# Reading a Binding Surface: A Minibinder Against a Thioredoxin-Dependent Peroxiredoxin

The target is a thioredoxin-dependent peroxiredoxin, one of a family of enzymes that break down peroxides. The sequence used here may be one domain of it. The binder is a small protein of 69 residues. Every structure described here is a computed model, and computation also decided whether each change strengthens, weakens or preserves binding; nothing was measured.

Target sequence: MTLADGSAAPEFALPDQHGRTVRLAEFRGNQAVVLVFFPFAFSATCRSELGELQARRSEFGRAGAELVAVSVDSKYALRAWAEREGFEFPLLADFWPHGEVARAYGAFLDGAGHAARATFGIDRGGVIRSSFSSPPGVARPFAAYEATLATLASG

Starting binder sequence: GEITKIRTPENYPGNTAEVFYDGEWHTAILIPYPEEGMAELRFTDSNGEPVTVKKTDEEMFELFKAAYQ

In silico complex, binder last:
């Protein structure tokens, strides 16, 4: 169950693939955030999705947004994957406590033990303005990201 | 013995990793110590004895890098 538009985005403080703690609060007043939950590193579907996000990363910056991805993998697995695939945006380790941030966003799949393919557009005030998701095994279409960026740019 | 390979478990993600130790794969609890830049791997070896291996973040990054190249 994902959080509705207009909700305050739950705070987080998670290590990225380089070991730096990334906090939602650091974006407050500066940038919007497109927060992308995904099941796990090294998945073919996740590779394809995040590869497209990497290829089009400049579109996020032009909209005043930062692209941030989150999975239950450790920072060690995330760095290995990011280096292999050329991902340069932050990949955050929702590893310990396992899936705690995904749960706070209503994006954790208890039966699977990992996050759903859920995306949240969070404005500069820390408020969720857009959300969308795809079923297991189905990539999120880039058109949904474009719609989210348009929403964040107009707010 | 030493841990020569590591990987993320395929089917039951959690705070664990799989480690290759003395010719066999074992499921280890992975405990991060972010303020120290370290992690521990805790598992039971093939003889039923508890093993704790402490690694720096850099050692852990290298093990995972080798697993997925």
């Amino acid at each position: 169950m994902t959080l509705a538009d207009g909700s305050a985005a739950p705070e987080f403080a998670l290590p990225d693939q380089h070991g730096r703690t990334v906090r939602l609060a650091e974006f407050r007043g500066n940038q919007a955030v497109v927060l992308v939950f995904f099941p796990f590193a090294f998945s073919a579907t996740c590779r394809s999705e995040l590869g497209e996000l990497q290829a089009r990363r400049s579109e996020f910056g032009r909209a005043g947004a930062e692209l941030v991805a989150v999975s239950v993998d450790s920072k060690y697995a995330l760095r290995a994957w990011a280096e292999r695939e050329g991902f340069e945006f932050p990949l955050l380790a929702d590893f310990w406590p396992h899936g705690e941030v995904a749960r706070a966003y209503g994006a954790f799949l208890d039966g699977a033990g990992h996050a759903a393919r859920a995306t949240f557009g969070i404005d500069r005030g820390g408020v969720i303005r857009s959300s969308f998701s795809s079923p297991p095994g189905v990539a999120r279409p880039f058109a949904a990201y474009e719609a989210t960026l348009a929403t964040l740019a107009s707010g | 013995g030493e841990i020569t390979k590591i990987r993320t478990p395929e089917n039951y993600p959690g705070n664990t990793a799989e480690v290759f130790y003395d010719g066999e794969w074992h499921t280890a609890i992975l405990i991060p110590y972010p303020e120290e830049g370290m992690a521990e791997l805790r598992f039971t070896d093939s003889n039923g004895e508890p093993v704790t291996v402490k690694k720096t973040d850099e050692e852990m990054f290298e093990l995972f890098k080798a697993a997925y190249q």

## How the starting design sits

The binder meets the target mainly through one helix, supported by two strands and a loop. At the centre is the target's Y76, a helix residue touched by the binder's L30 and A39 from the strands and by D57, M60, F61 and F64 from the helix. D57 also forms a salt bridge with the target's K75 and a hydrogen bond to Y76.

Around this centre, the binder's N15 and P32 lie against the target's loop aromatics, N15 on F95 and W96, P32 on W96 alone. At the far end of the binder's helix, Y68 rests on the target's F42, and its backbone hydrogen-bonds to R84.

In each round below, one or two mutations are made in the parent sequence, which is the best design so far. A mutation is carried forward only if the round improves on that parent.

## Round 1: Y68F

Y68F, near the end of the binder's helix, is predicted to diminish binding, and the parent sequence stays as it was. Y68 lies against the target's F42 while its backbone hydrogen-bonds to R84. F68 keeps the contact with F42, but the backbone bond is gone. New contacts with the target's H98, from the binder's Y12 and G14, do not make up the difference. The mutation removes only a hydroxyl group, so the lost polarity may matter, though the model shows no direct contact from that group to the target.

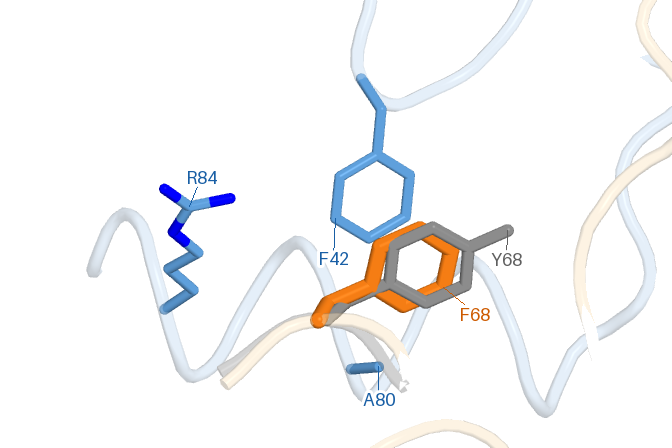
Close-up of Y68F, with the old side chain in gray, the new one in orange and the target's F42, A80 and R84 in blue. Each close-up shows one of several predicted models, with close polar atoms joined by dashes; only those that persist from model to model count as bonds in the text.

## Round 2: P32K/F64P

P32K changes a strand residue and F64P a helix residue. Together they are predicted to diminish binding severely, so neither is kept. In the parent, P32 covers the target's W96, and F64 sits against Y76 and A77. With both mutations, the model no longer places either new residue reliably against the target. Proline is a poor fit inside a helix, so F64P may disturb the very segment that carries most of the interface. The round cannot separate that effect from the effect of P32K.

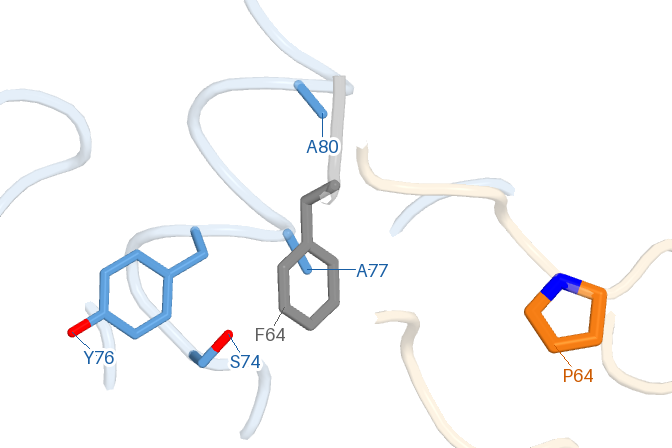
Close-up of F64P, laid onto the earlier design's pose, with the target's S74, Y76, A77 and A80.

## Round 3: F61N

F61N, on the binder's helix, is predicted to leave binding about where it was, and the parent sequence is retained. F61 spreads over the target's K75, Y76 and R79; the smaller, polar N61 touches only R79. Losing two contacts at almost no predicted cost suggests that a large aromatic ring is not essential at this position.

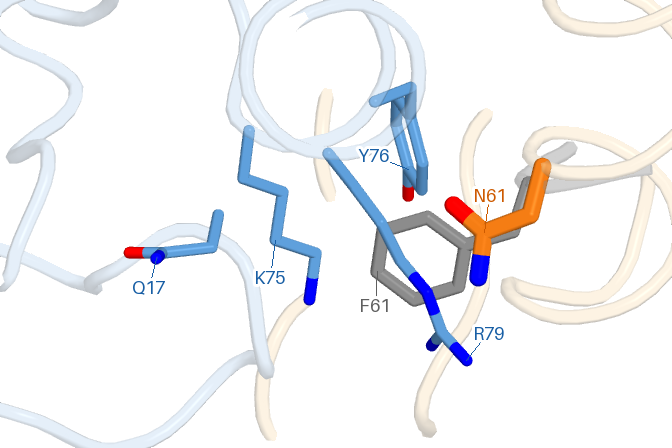
Close-up of F61N, with the target's Q17, K75, Y76 and R79.

## Round 4: Y68I

Binding is predicted to be diminished by Y68I, and Y68 stays in the parent sequence. The contacts alone would not suggest this. I68 still touches the target's F42, adds A80 and R84, and keeps the backbone hydrogen bond to R84. Elsewhere, the binder's E58 gains a salt bridge with R79, while P32 leaves W96 and F61 shifts from K75 and Y76 towards A80 and E83. Isoleucine is neither aromatic nor polar, and the loss of those qualities beside F42 may count for more than the added contacts.

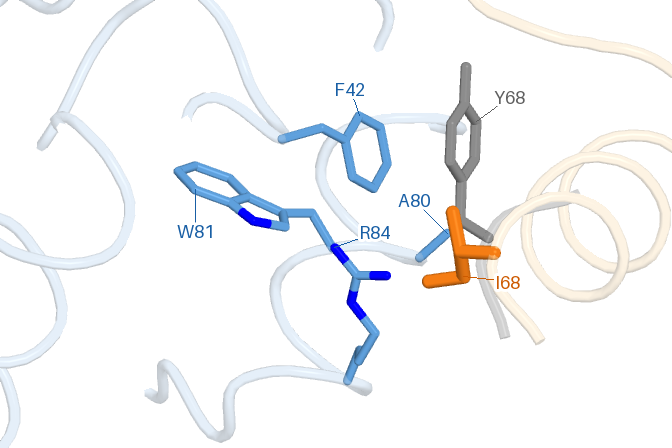
Close-up of Y68I, with the target's F42, A80, W81 and R84.

## Round 5: D57S

D57S, on the binder's helix, is predicted to diminish binding by a large margin; D57 remains. The aspartate pairs with the target's K75 and hydrogen-bonds to Y76. S57 only grazes both residues. Serine carries no charge, so it cannot replace the salt bridge, which probably explains part of the loss. The surroundings shift too: the binder's L30 leaves Y76 and P32 leaves W96, while E58 gains a salt bridge with R79.

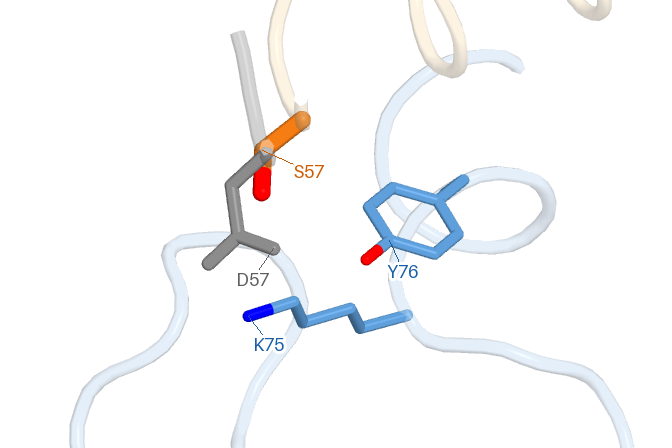
Close-up of D57S, with the target's K75 and Y76.

## Round 6: P32V/F61R

P32V on the strand and F61R on the helix are tried together. The pair is predicted to diminish binding greatly, and the parent sequence is unchanged. V32 exchanges the target's W96 for Y76 and F95, while L30 loses its own hold on Y76. R61 forms a salt bridge with E83 but also lies close to R79, another positive charge. That repulsion may offset the new salt bridge, although the round does not show which mutation does the harm.

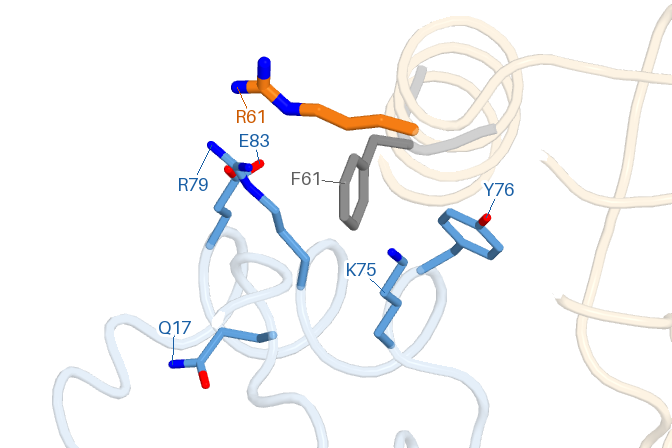
Close-up of F61R, with the target's Q17, K75, Y76, R79 and E83.

## Round 7: P32E/Y33K

P32E and Y33K alter neighbouring residues on the binder's strand. Together they are predicted to boost binding, and both enter the parent sequence. P32 had covered the target's W96; E32 makes only glancing contact with S74, K75 and Y76. Position 33 has no lasting contact with the target before or after.

Around them, the binder's P13 reaches H98, E58 forms a salt bridge with R79, and F61 gains A80. In exchange, F61 gives up K75 and Y76, and L30 gives up Y76. A negative charge near K75 may help, but the two mutations were not tested apart, and the contacts do not settle the matter.

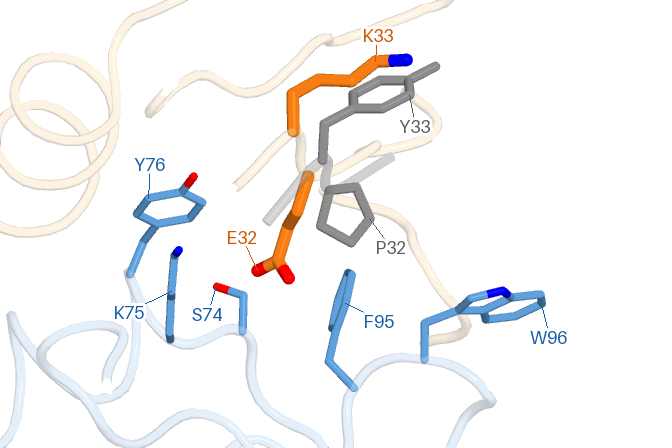
Close-up of P32E/Y33K, with the target's S74, K75, Y76, F95 and W96.

## Round 8: A17V

A17V, on another of the binder's strands, is predicted to boost binding and joins E32 and K33 in the parent sequence. Neither A17 nor V17 has a lasting contact with the target, so any benefit must be indirect. The one recorded change at the interface is that the binder's L30 again lies against Y76. The larger nonpolar side chain may support the binder's own structure, but the contacts do not establish this.

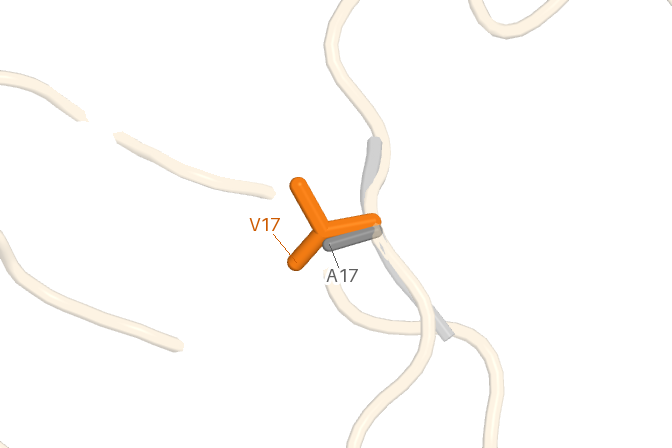
Close-up of A17V on the binder, where no target residue is close enough to be drawn.

## Round 9: G14P

G14P, in the binder's loop, is predicted to diminish binding sharply, so the glycine stays. In the current parent, G14's backbone hydrogen-bonds to the target's H98. P14 touches H98 with its side chain, but the backbone bond disappears. Nearby, Y12 gains F40 and loses G113, and P13 loses H98. Glycine has no side chain, and the added bulk may upset a close fit between loop and target.

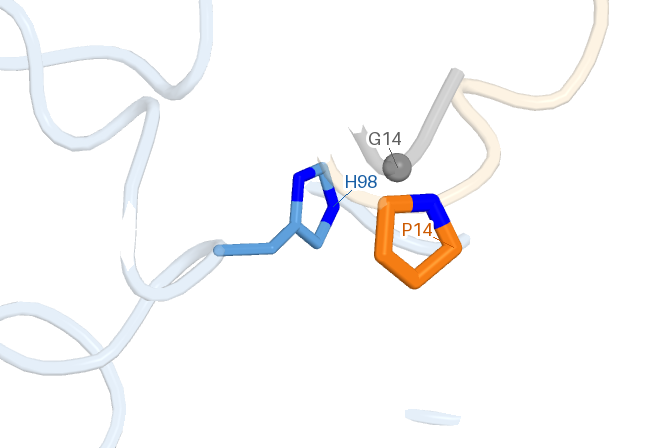
Close-up of G14P, with the target's H98.

## Round 10: E32L/Y68K

E32L acts on the strand and Y68K near the end of the helix. The combination is predicted to diminish binding, and the parent sequence keeps E32 and Y68. E32 only skims the target's K75 and F95, whereas L32 makes fuller contact with Y76 and F95. K68, however, loses both the contact with F42 and the backbone bond to R84, though the binder's Q69 now makes a backbone bond to R84. Y12 and P13 also lose contacts, with G113 and H98. Replacing an aromatic ring with a charged chain beside F42 is a plausible cost, but E32L may contribute as well.

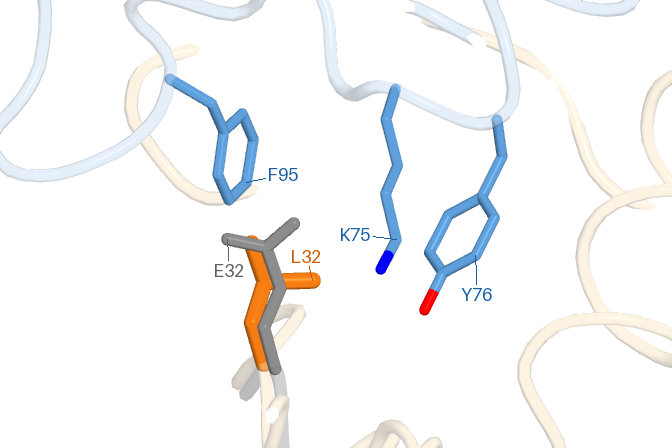
Close-up of E32L, with the target's K75, Y76 and F95.

## Round 11: G14H

G14H puts a large side chain in the same binder loop. It is predicted to diminish binding strongly, and G14 is retained. The backbone hydrogen bond to the target's H98 is lost, and H14 only brushes F95, W96 and H98. Y12 turns to V72 and D73, giving up G113, while P13 again loses H98. As with proline, the likely problem is bulk where glycine had none.

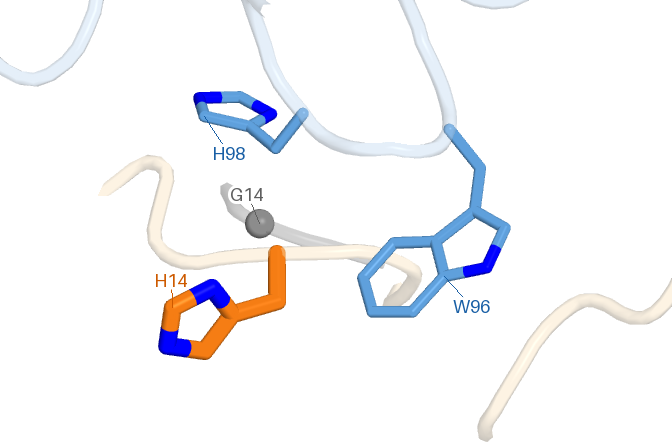
Close-up of G14H, with the target's W96 and H98.

## Round 12: M38Q

M38Q, on a strand of the binder, is predicted to make almost no difference to binding, and M38 stays. Both M38 and Q38 lie at the margin of the target's Y76, with only slight contact. A side chain so lightly engaged can probably change from nonpolar to polar without much consequence.

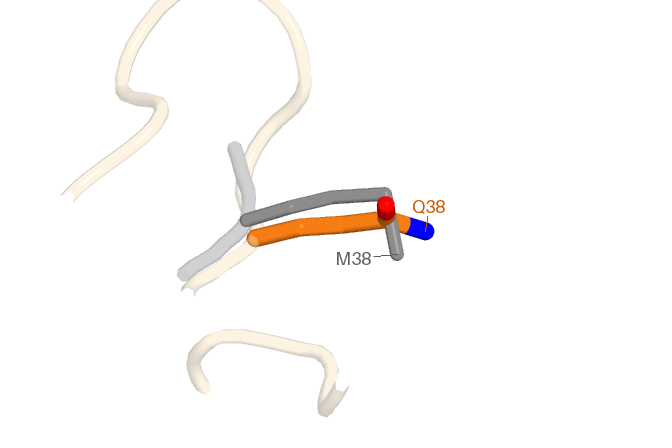
Close-up of M38Q on the binder, where no target residue is close enough to be drawn.

## Round 13: F64L/Y68V

F64L and Y68V both trim aromatic residues on the binder's helix. The pair is predicted to diminish binding greatly, and neither is adopted. L64 keeps the target's Y76 but loses A77. V68 still touches F42 and keeps its backbone bond to R84, while P13 loses H98 elsewhere. Most direct contacts therefore survive, so the contact list only partly explains the size of the drop. The loss of two aromatic rings may matter, with the share of each unknown.

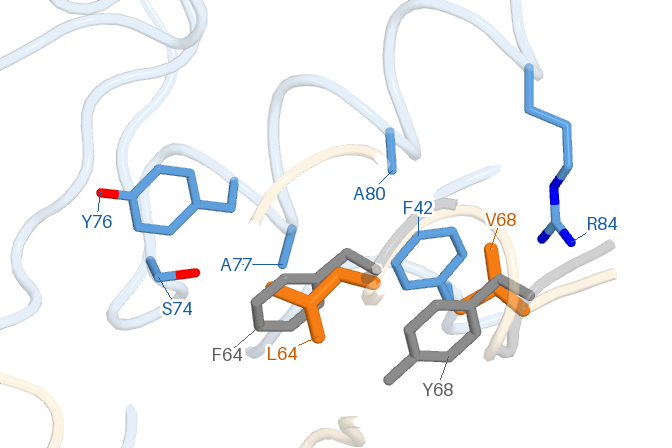
Close-up of F64L/Y68V, with the target's F42, S74, Y76, A77, A80 and R84.

## Round 14: F61V

F61V, at the middle of the binder's helix, is predicted to boost binding and is carried forward. In the parent, F61 touches the target's R79, A80 and E83. V61 keeps R79 and A80 and exchanges E83 for Y76. The binder's K65 now lies against E83, while E58 loses its salt bridge with R79. A compact nonpolar side chain may suit this spot better than a bulky ring, which agrees with the small effect of F61N.

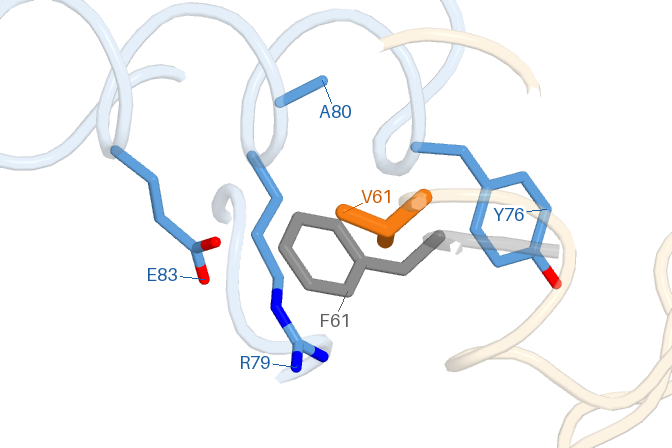
Close-up of F61V, with the target's Y76, R79, A80 and E83.

## Round 15: E10R/K65I

E10R lies in a binder loop and K65I on the helix. Together they are predicted to keep binding nearly level, and the parent sequence does not change. E10 only skirts the target's F40; R10 covers it and adds side-chain hydrogen bonds to the backbone of A41 and F42. K65 has a salt bridge with E83, which the uncharged I65 gives up, keeping only A80. A gain at one site may be cancelling a loss at the other, but the pair cannot prove it.

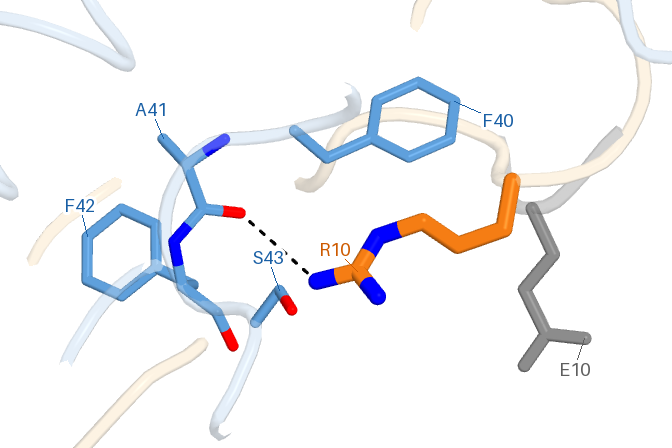
Close-up of E10R, with the target's F40, A41, F42 and S43.

## Round 16: F64R

F64R, on the binder's helix, is predicted to diminish binding severely, and F64 is kept. The phenylalanine lies against the target's Y76 and A77. The model gives R64 no dependable position at the interface. A charged side chain is likely a poor substitute for an aromatic one beside Y76 and A77.

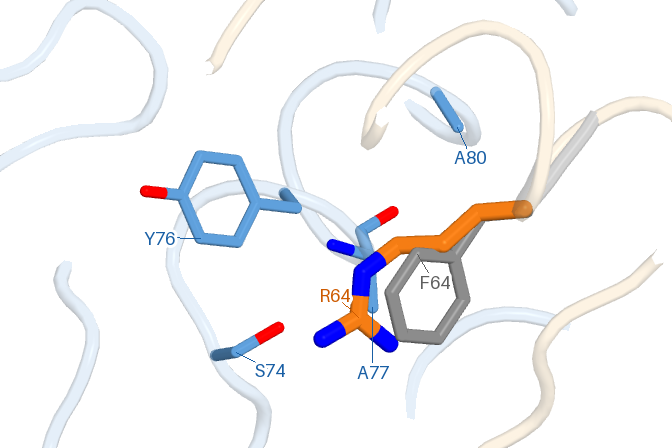
Close-up of F64R, laid onto the earlier design's pose, with the target's S74, Y76, A77 and A80.

## Round 17: E58Q

E58Q, also on the binder's helix, is predicted to leave binding essentially unchanged, and E58 remains. In the current parent, E58 has no lasting contact with the target; Q58 brushes R79. Because the glutamate is not engaged here, removing its charge probably costs little.

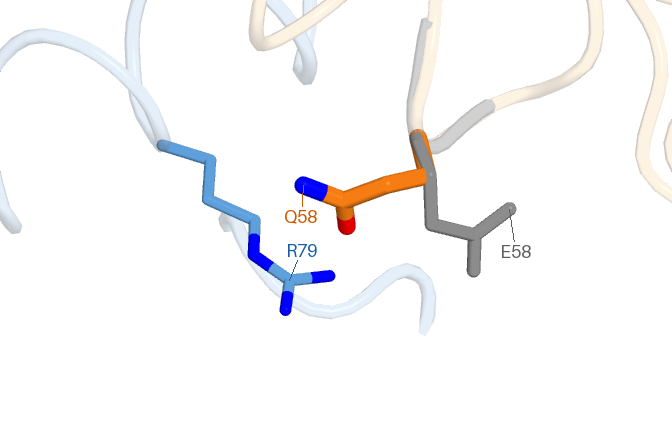
Close-up of E58Q, with the target's R79.

## Round 18: Y12V/Q69R

Y12V is in a binder loop and Q69R at the chain's last residue. The two together are predicted to diminish binding heavily, and neither is carried forward. Y12 touches the target's H98, F108 and G113, hydrogen-bonds to R103, and forms a backbone-to-backbone hydrogen bond with A112. V12 keeps no lasting contact. T8 and P13 also lose F40.

At position 69, both glutamine and arginine only graze R84. Valine is smaller, nonpolar and without a ring, so it cannot replace tyrosine's contacts. That probably accounts for much of the loss, though Q69R was never tested alone.

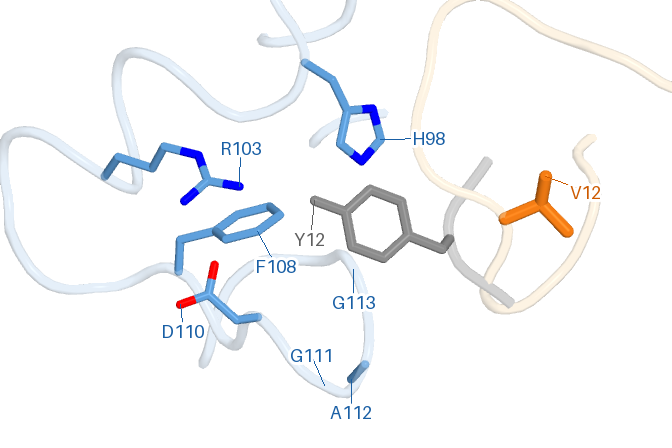
Close-up of Y12V, with the target's H98, R103, F108, D110, G111, A112 and G113.

## The best design

The best design is the parent sequence from round 14, which carries A17V, P32E, Y33K and F61V. It is predicted to bind far better than the starting design, and the model is confident about its interface.

Final binder sequence: GEITKIRTPENYPGNTVEVFYDGEWHTAILIEKPEEGMAELRFTDSNGEPVTVKKTDEEMVELFKAAYQ

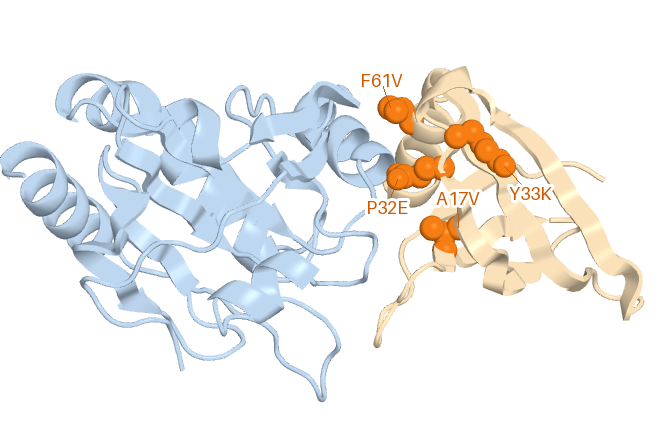
The whole final complex, with the target in pale blue, the binder in pale orange and the side chains that differ from the start as orange spheres.

## What this target wants from a binder

The predictions favor a helix laid against the target's Y76, with an aromatic residue at binder position 64. Proline, leucine and arginine there all accompany large predicted losses, and arginine does so alone. Position 57 favors an acid: D57 hydrogen-bonds to Y76 in the final model, and serine is a poor replacement. Position 61 favors a compact nonpolar side chain. Asparagine is tolerated in the starting design, while arginine, tested only alongside P32V, is best treated with caution.

Position 68 favors tyrosine, next to the target's F42 and R84. Phenylalanine and isoleucine are each predicted to be worse on their own, and keeping the backbone bond to R84 is not enough to rescue isoleucine.

In the loop, the predictions favor glycine at position 14, where proline and histidine both sacrifice the backbone bond to H98. They also favor tyrosine at position 12, which reaches H98, F108, R103, A112 and G113, although its only replacement came with a second mutation.

At position 32, glutamate near K75 is the best option seen, but every change there came with another, so its own effect is unknown. Positions 38 and 58 appear forgiving. Position 17 shows that a residue without target contact can still matter.

The things to avoid are bulk at G14, proline or charge at F64, and the loss of the acid at D57. More contacts alone are not a safe guide: Y68I gains several and is still predicted to bind less well.